# Side-chain changes in a minibinder against an Acaryochloris DUF1830 protein

The starting design was a helical minibinder of 84 residues, set against a DUF1830 domain-containing protein from Acaryochloris.

Target sequence: MSSASTGVLDRCPDITELPEKVRCCYVNEMQRTQIIRIVNIPHDFLERTVLPGDHLVFETYPDAELEVHTYEMASATLTAKIICDRLAIPTVSETTRMCALYKELNGG

Starting design: PSAFQVFKENMRRLMKQFIREAEKEDLARAGRIAEALEAATRATSYAQMAKIIRRLHKNLSKSQKKRVRAELKAHIPIMIALNQ

Predicted structure:
């Protein structure tokens, strides 16, 4: 028997007023495994494990708070909170804009 | 610091130099560059900085314009690499 959850999606209002997401990169620079979580955005929960020395690329809202939980033995404790806008990498659109600016200033 | 914050601080350093240079010849022009510096200090995006740089450019000497172009030329490859 196949289970279909067809009636529960698409109940969101028109999302044209949602803030734009940013692309972020977090790097685990510690020698311990970390769990990163975003819980302050009710409709955009994130929870991922990041091994020592690894990174994670993700998209979220600029105001999202990234919680960093670092493992010590059998438990993880909160060691940092980072506003995701501080982890943002330049978008393709922003890069194109700066290229266009450079060309404009060379022509003038 | 993020790529944007590095770019912002480099541009602010240039603007401070430009103000000192302009103060020797044209106080009104130095004032207009100072306004751009104040705006850059508050800027939070590449879009805002691009607008500020366009206004700034009109108030720069040929030598100063060359330095702005050099900063853009140095920063854009960093932005491209980060998108890879």
């Amino acid at each position: 028997m196949s289970s279909a959850s067809t009636g529960v999606l698409d109940r969101c209002p028109d999302i044209t007023e949602l803030p734009e997401k940013v692309r972020c990169c977090y790097v685990n620079e510690m020698q311990r495994t970390q769990i990163i979580r975003i819980v302050n955005i009710p409709h955009d929960f994130l929870e991922r494990t990041v091994l020592p020395g690894d990174h994670l690329v993700f998209e979220t809202y600029p105001d999202a708070e990234l919680e960093v939980h670092t493992y010590e033995m059998a438990s993880a404790t909160l060691t940092a909170k980072i506003i995701c806008d501080r982890l943002a990498i330049p978008t393709v659109s922003e890069t194109t804009r700066m290229c266009a600016l450079y060309k404009e200033l060379n022509g003038g | 610091p993020s790529a944007f914050q590095v770019f912002k601080e480099n541009m602010r350093r240039l603007m401070k130099q430009f103000i000192r240079e302009a103060e020797k010849e044209d106080l009104a022009r130095a004032g207009r560059i100072a306004e751009a510096l104040e705006a850059a200090t508050r800027a939070t995006s590449y879009a805002q900085m691009a607008k500020i740089i366009r206004r700034l450019h009109k108030n720069l000497s040929k030598s100063q314009k060359k330095r702005v172009r050099a900063e853009l030329k140095a920063h854009i490859p960093i932005m491209i690499a980060l998108n890879q």

Binder helices 3 and 4 lay along the target helix that runs from V92 to N106, covering its M98, L101, Y102 and L105. Just before that helix, target P90 was surrounded by binder A3, Y46, M79, L82 and N83. All structures and outcomes were computed rather than measured, with each effect judged by comparing modelled interfaces. Each variant was made from the best design so far, called the working design, and compared with it.

## R69K

Binder R69, in helix 4, lay against target L105 and hydrogen-bonded to N106. With lysine in its place, predicted affinity was maintained. K69 reached both residues without the hydrogen bond, suggesting that the bond contributed little. The change was not kept.

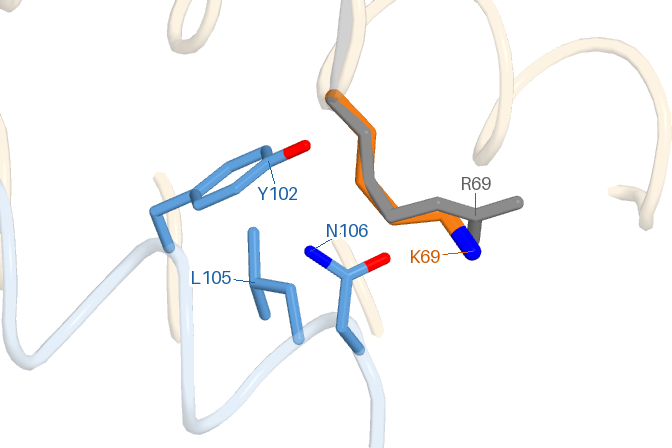
R69K near target Y102, L105 and N106, with the old binder laid onto the new pose, the old side chain gray, the new one orange and target residues blue. Throughout, dashed lines are the polar contacts of just the one model drawn; the discussion ignores those that don't recur across predictions.

## P1A

P1A replaced the binder's first residue, a loop proline with no consistent target contact. The change did not appreciably move predicted binding. A1 only grazed target R86, so the terminus probably mattered little in this pose, and proline stayed.

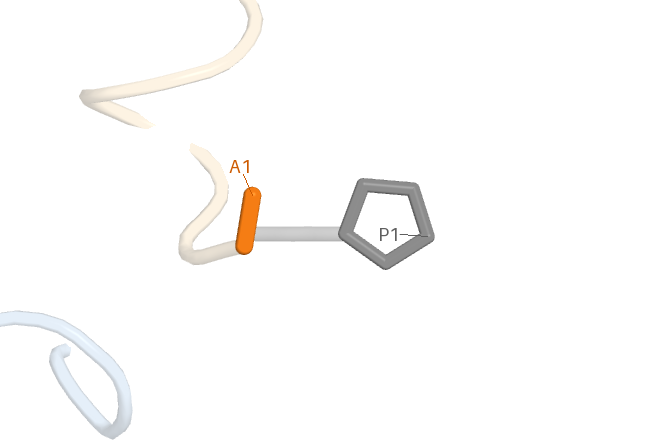
P1A, with no target residue near enough to be drawn.

## N83L

Binder N83, in helix 4, touched target V92 and hydrogen-bonded to T95 and the backbone of P90. Changing it to leucine had no net effect on modelled binding. L83 rested against target T91, V92 and T95, perhaps making up in nonpolar contact for the lost hydrogen bonds. Asparagine was retained.

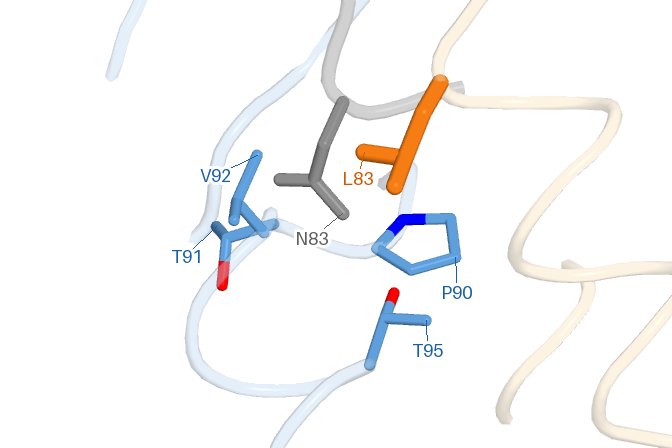
N83L beside target P90, T91, V92 and T95.

## R54K

Binder R54, in helix 3, touched target L101 and formed a salt bridge with E104. Predicted affinity was about the same after R54K. Lysine, also long and positively charged, preserved both interactions, which likely explains the tolerance. The working design was unchanged.

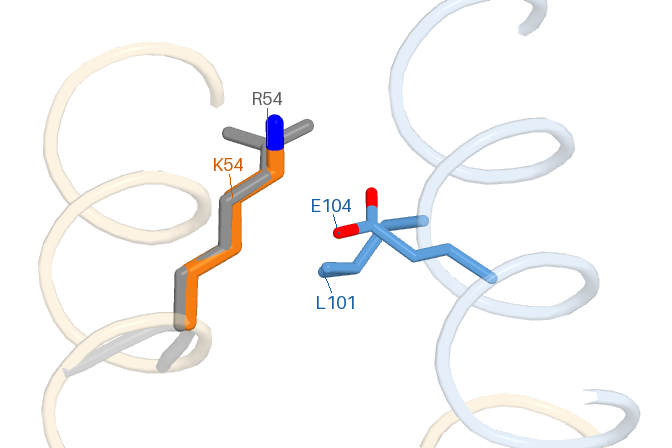
R54K with target L101 and E104, the old binder overlaid on the new pose.

## A47S and I76M

This variant changed binder A47, which met target R97 from helix 3, and binder I76, which met target M98, C99 and Y102 from helix 4. The pair impaired predicted binding and was dropped. S47 only brushed target E94 and R97, while M76 kept C99 and Y102 but lost M98. Looser packing at either position could have been responsible.

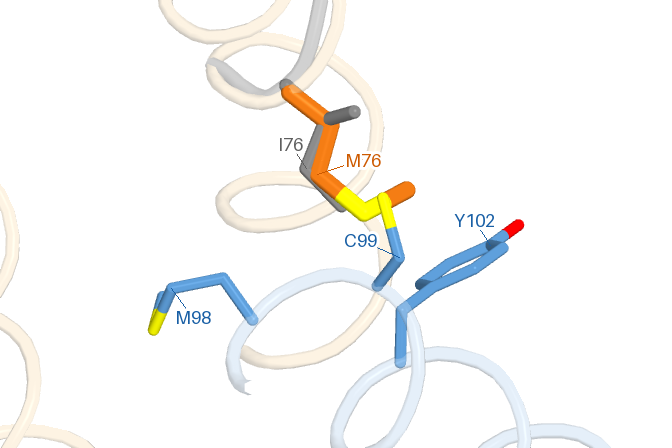
I76M with target M98, C99 and Y102, the old binder overlaid on the new pose.

## K73R and M79Y

Helix 4 was changed at K73, which leaned on target Y102, and at M79, which sat among target P90, E94, T95 and M98. A large impairment of modelled binding followed, and neither change was kept. The variant could not be placed reliably on the target. A rigid tyrosine ring may not fit where flexible methionine did, although its effect was not separated from that of K73R.

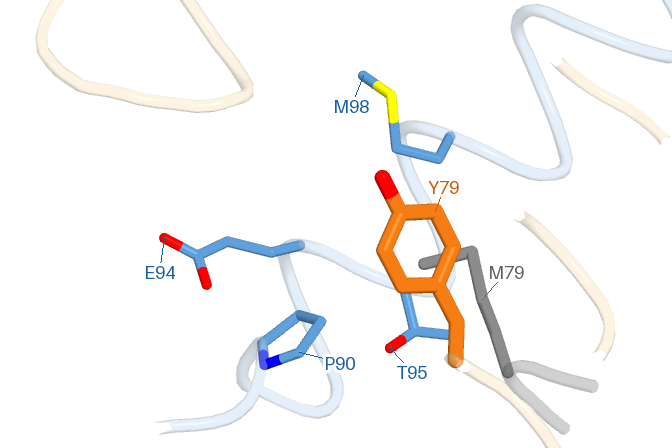
M79Y among target P90, E94, T95 and M98.

## Y46F and M79I

Y46F removed the hydroxyl from a helix 3 residue touching target P90, E94 and M98, while M79I put a branched side chain on the same patch. Predicted affinity fell sharply, and the pair was discarded. No dependable pose emerged. The patch may need methionine's unbranched reach, but loss of the hydroxyl could also have contributed.

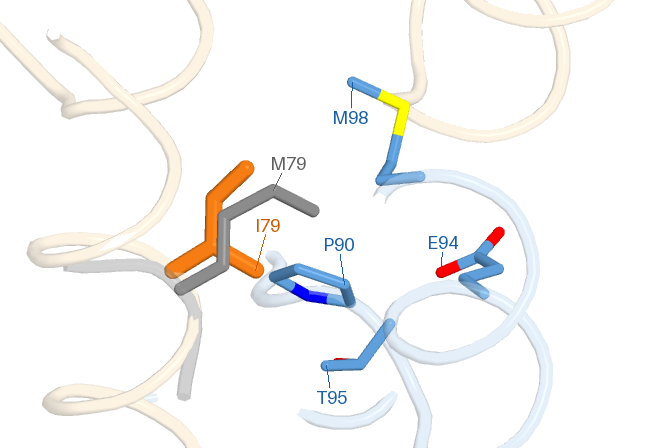
M79I among target P90, E94, T95 and M98.

## A3L and L72M

Binder A3, in helix 1, touched target P90, and binder L72, in helix 4, touched target L101 and Y102. Together, A3L and L72M improved predicted binding, and the variant became the working design.

L3 stayed on target P90, and M72 added target M98 to the earlier contacts. The binder's N-terminus also engaged: P1 made a backbone-to-backbone hydrogen bond with target V27 and touched E29, while S2 met target L87. Binder M79 lost target E94, and binder L82 left target P90 and lay against C25 and I89. Fuller nonpolar packing and the anchored terminus plausibly produced the gain, which could not be assigned to either change alone.

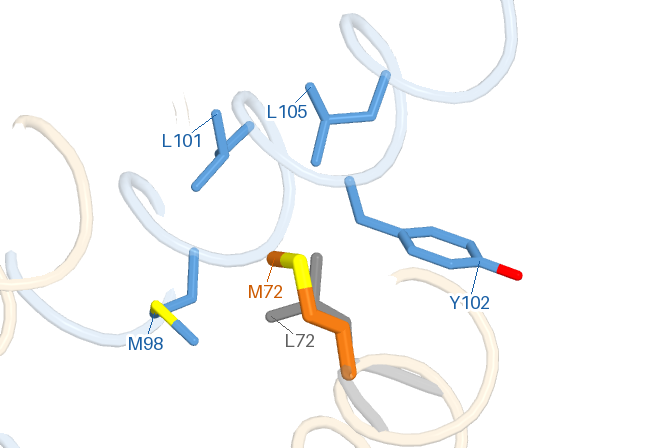
L72M with target M98, L101, Y102 and L105, the old binder overlaid on the new pose.

## L3V and L82I

Two binder leucines were changed to β-branched residues. L3 had rested on target P90, while L82 had touched target C25 and I89 and made a backbone hydrogen bond to R23. The result was a large predicted loss of binding, so both leucines stayed.

V3 still met target P90, and I82 lay against I89 and P90. Binder M79 regained target E94, and the N-terminus released target V27, E29 and L87. Either change, or both, apparently returned the binder toward its starting arrangement.

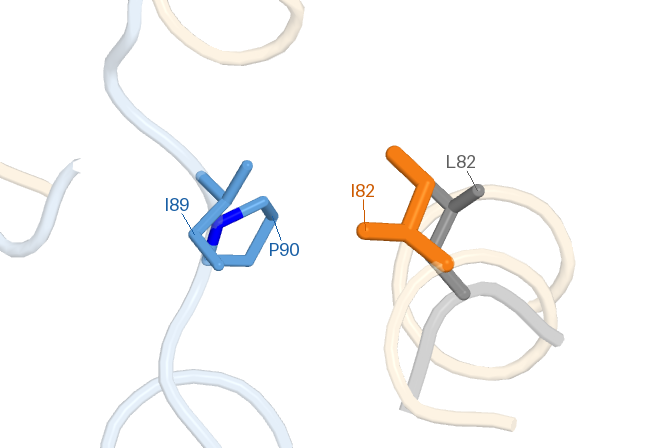
L82I with target I89 and P90, the old binder overlaid on the new pose.

## A47D

A47D introduced a negative charge where the binder's alanine had touched target R97. Computed affinity worsened, and alanine was retained. D47 formed a salt bridge with R97 but also sat close to target E94, and the binder's N-terminal contacts were lost. Repulsion from E94, or the extra bulk, probably outweighed the new ion pair.

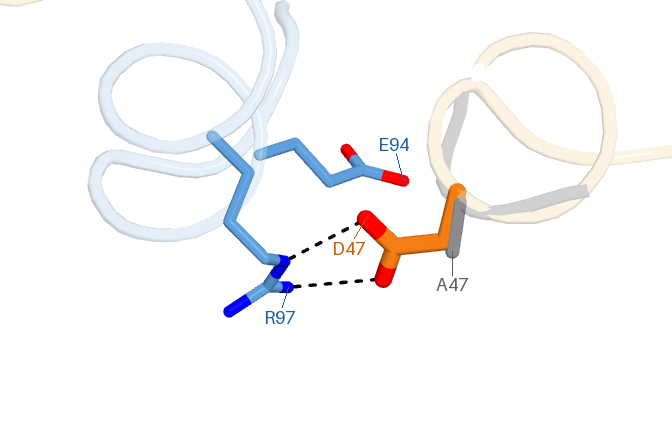
A47D with target E94 and R97, the old binder overlaid on the new pose.

## M79S

M79S put a small polar residue where the binder's methionine had contacted target P90, T95 and M98. It severely impaired predicted binding and was rejected. No reliable pose was found. This single change showed that position 79 mattered in itself. Alongside the tyrosine and isoleucine variants, it suggested a need for a long, flexible, nonpolar side chain.

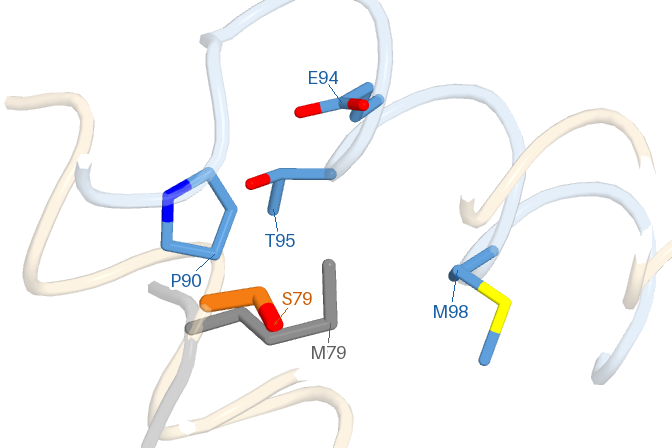
M79S with target P90, E94, T95 and M98, the variant overlaid on the earlier design's pose.

## I53E and H57E

Helix 3 received glutamates at I53, which had touched target L101, and at H57, which had touched target L105. Modelled binding became far weaker, and the pair was dropped. The binder's placement was uncertain. Burying carboxylates against leucines, near the acidic target E104, would likely be costly, though the share of each change was unknown.

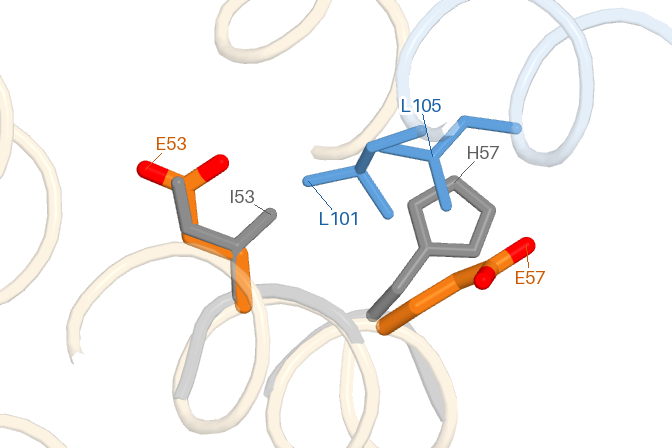
I53E and H57E with target L101 and L105, the variant overlaid on the earlier design's pose.

## P1A in the A3L and L72M background

Binder P1 now touched target Y26 and E29 and shared a backbone hydrogen bond with V27. When it became alanine, predicted affinity improved, and the change was carried forward. A1 kept the V27 bond and the E29 contact but no longer met Y26. No added contact explained the gain, although a backbone freed from the proline ring may pair more easily with the target strand. That would also fit the neutral result when the terminus was unattached.

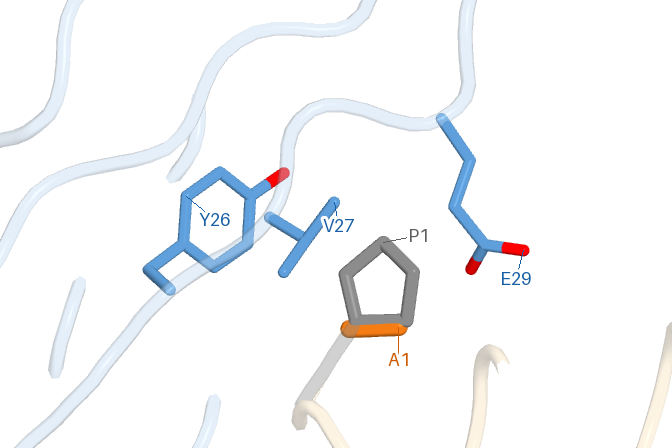
P1A beside target Y26, V27 and E29.

## I76V

I76V shortened the binder side chain lying on target M98, C99 and Y102. It left predicted binding essentially unmoved and was not adopted. V76 lost Y102 but held M98 and C99. Since the earlier methionine had lost M98 instead, that contact may be the more important one at this position.

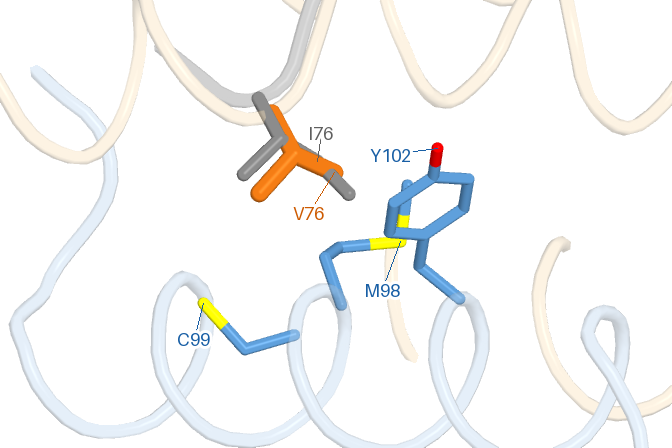
I76V beside target M98, C99 and Y102.

## R69K in the P1A, A3L and L72M background

The binder was again changed at R69, which still touched target L105 and hydrogen-bonded to N106. No net effect on modelled binding followed. Lysine once more kept the contacts without the bond, consistent with the side chain's aliphatic stem being sufficient. Arginine remained.

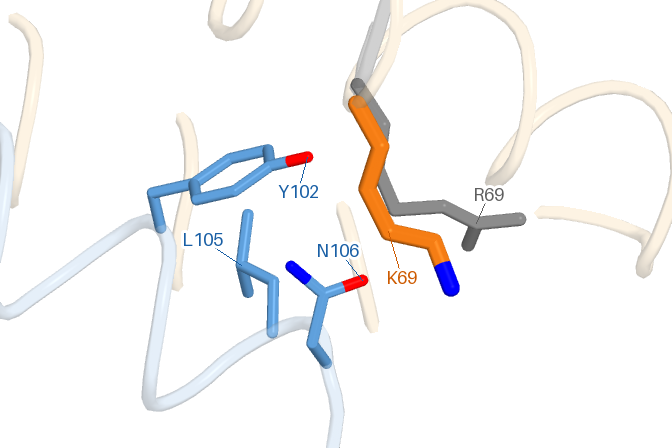
R69K beside target Y102, L105 and N106.

## R54Y

R54Y replaced the binder arginine that touched target L101 and paired with E104. Predicted affinity held about level, and the working design stood. Y54 lay against both residues without a salt bridge, so charge seemed dispensable here when a large side chain covered the same surface.

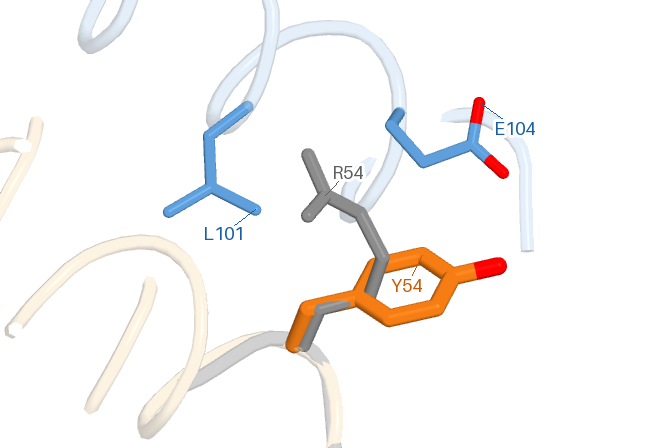
R54Y beside target L101 and E104.

## Y46L

Y46L removed the binder's aromatic ring from target P90, E94 and M98. The change impaired predicted binding and was not kept. L46 reached the same residues, but contacts shifted elsewhere. Binder A47 and A50 lost target R97, and binder R54 lost its packing against E104, while binder I53, M72 and L82 gained target M98, L105 and V57, respectively. The larger ring may help seat helix 3 along the target helix.

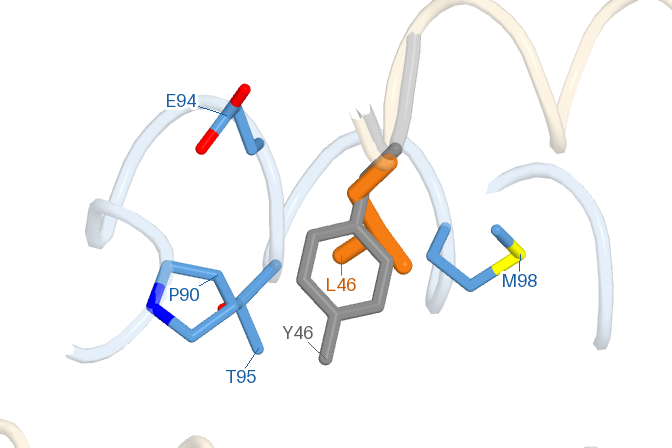
L46 and the tyrosine it replaced in Y46L, with target P90, E94, T95 and M98.

## L60M

The binder was changed at L60, a loop residue with no lasting contact with the target. Methionine there enhanced predicted binding and entered the working design. M60 made no consistent target contact either, so the contacts did not explain the result.

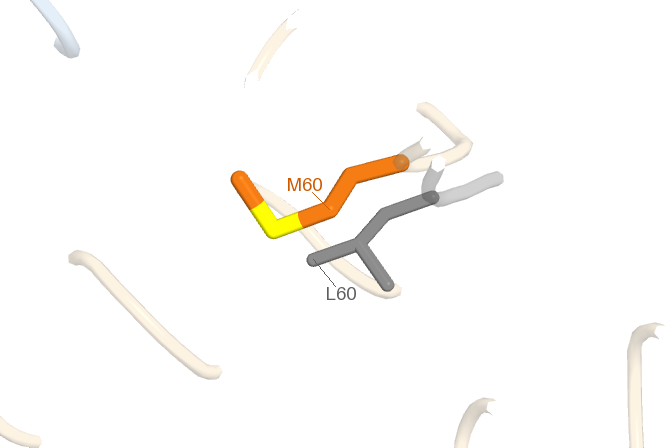
L60M, with no target residue near enough to be drawn.

## I76A

I76A cut the binder side chain on target M98, C99 and Y102 back to a methyl group. Predicted affinity dropped steeply, and isoleucine was retained. A76 no longer held contact with the target. Given that valine had been tolerated, alanine was probably too small to fill the space over M98 and C99.

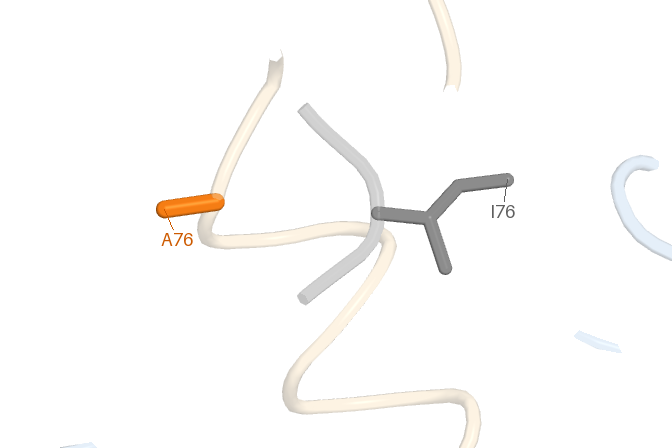
I76A, with the old binder overlaid on the new pose and no target residue near enough to be drawn.

## The design with P1A, A3L, L60M and L72M

The best design overall carried P1A, A3L, L60M and L72M. It was predicted to bind far better than the starting design, and its interface was modelled with confidence.

Final design: ASLFQVFKENMRRLMKQFIREAEKEDLARAGRIAEALEAATRATSYAQMAKIIRRLHKNMSKSQKKRVRAEMKAHIPIMIALNQ

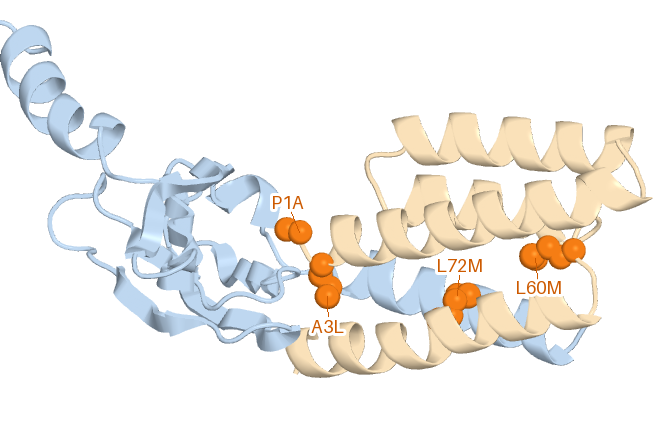
The whole final complex, with the target pale blue, the binder pale orange and side chains that differ from the start as orange spheres.

The predictions favored a binder that covers the target's nonpolar stretch from P90 through M98, C99, L101 and Y102 to L105. Single changes pointed to three binder positions that carried this interface: a flexible methionine at 79, a β-branched isoleucine or valine at 76, and tyrosine in preference to leucine at 46. Paired changes supported leucine at 3 with methionine at 72, keeping the leucines at 3 and 82, and keeping I53 and H57 over the target's leucines.

The favored designs also attached the binder's N-terminal backbone to target V27, and once that bond was present, alanine at position 1 was preferred to proline. Methionine at 60 was favored for no evident reason. The edges were more permissive, accepting lysine or tyrosine at binder position 54, lysine at 69 and leucine at 83.

The predictions argued against serine at binder position 79, alanine at 76 and aspartate at 47 beside target E94. With less certainty about the individual changes, they also disfavored tyrosine or isoleucine at 79, methionine at 76, serine at 47, β-branching at 3 and 82, and acidic residues facing target L101 and L105.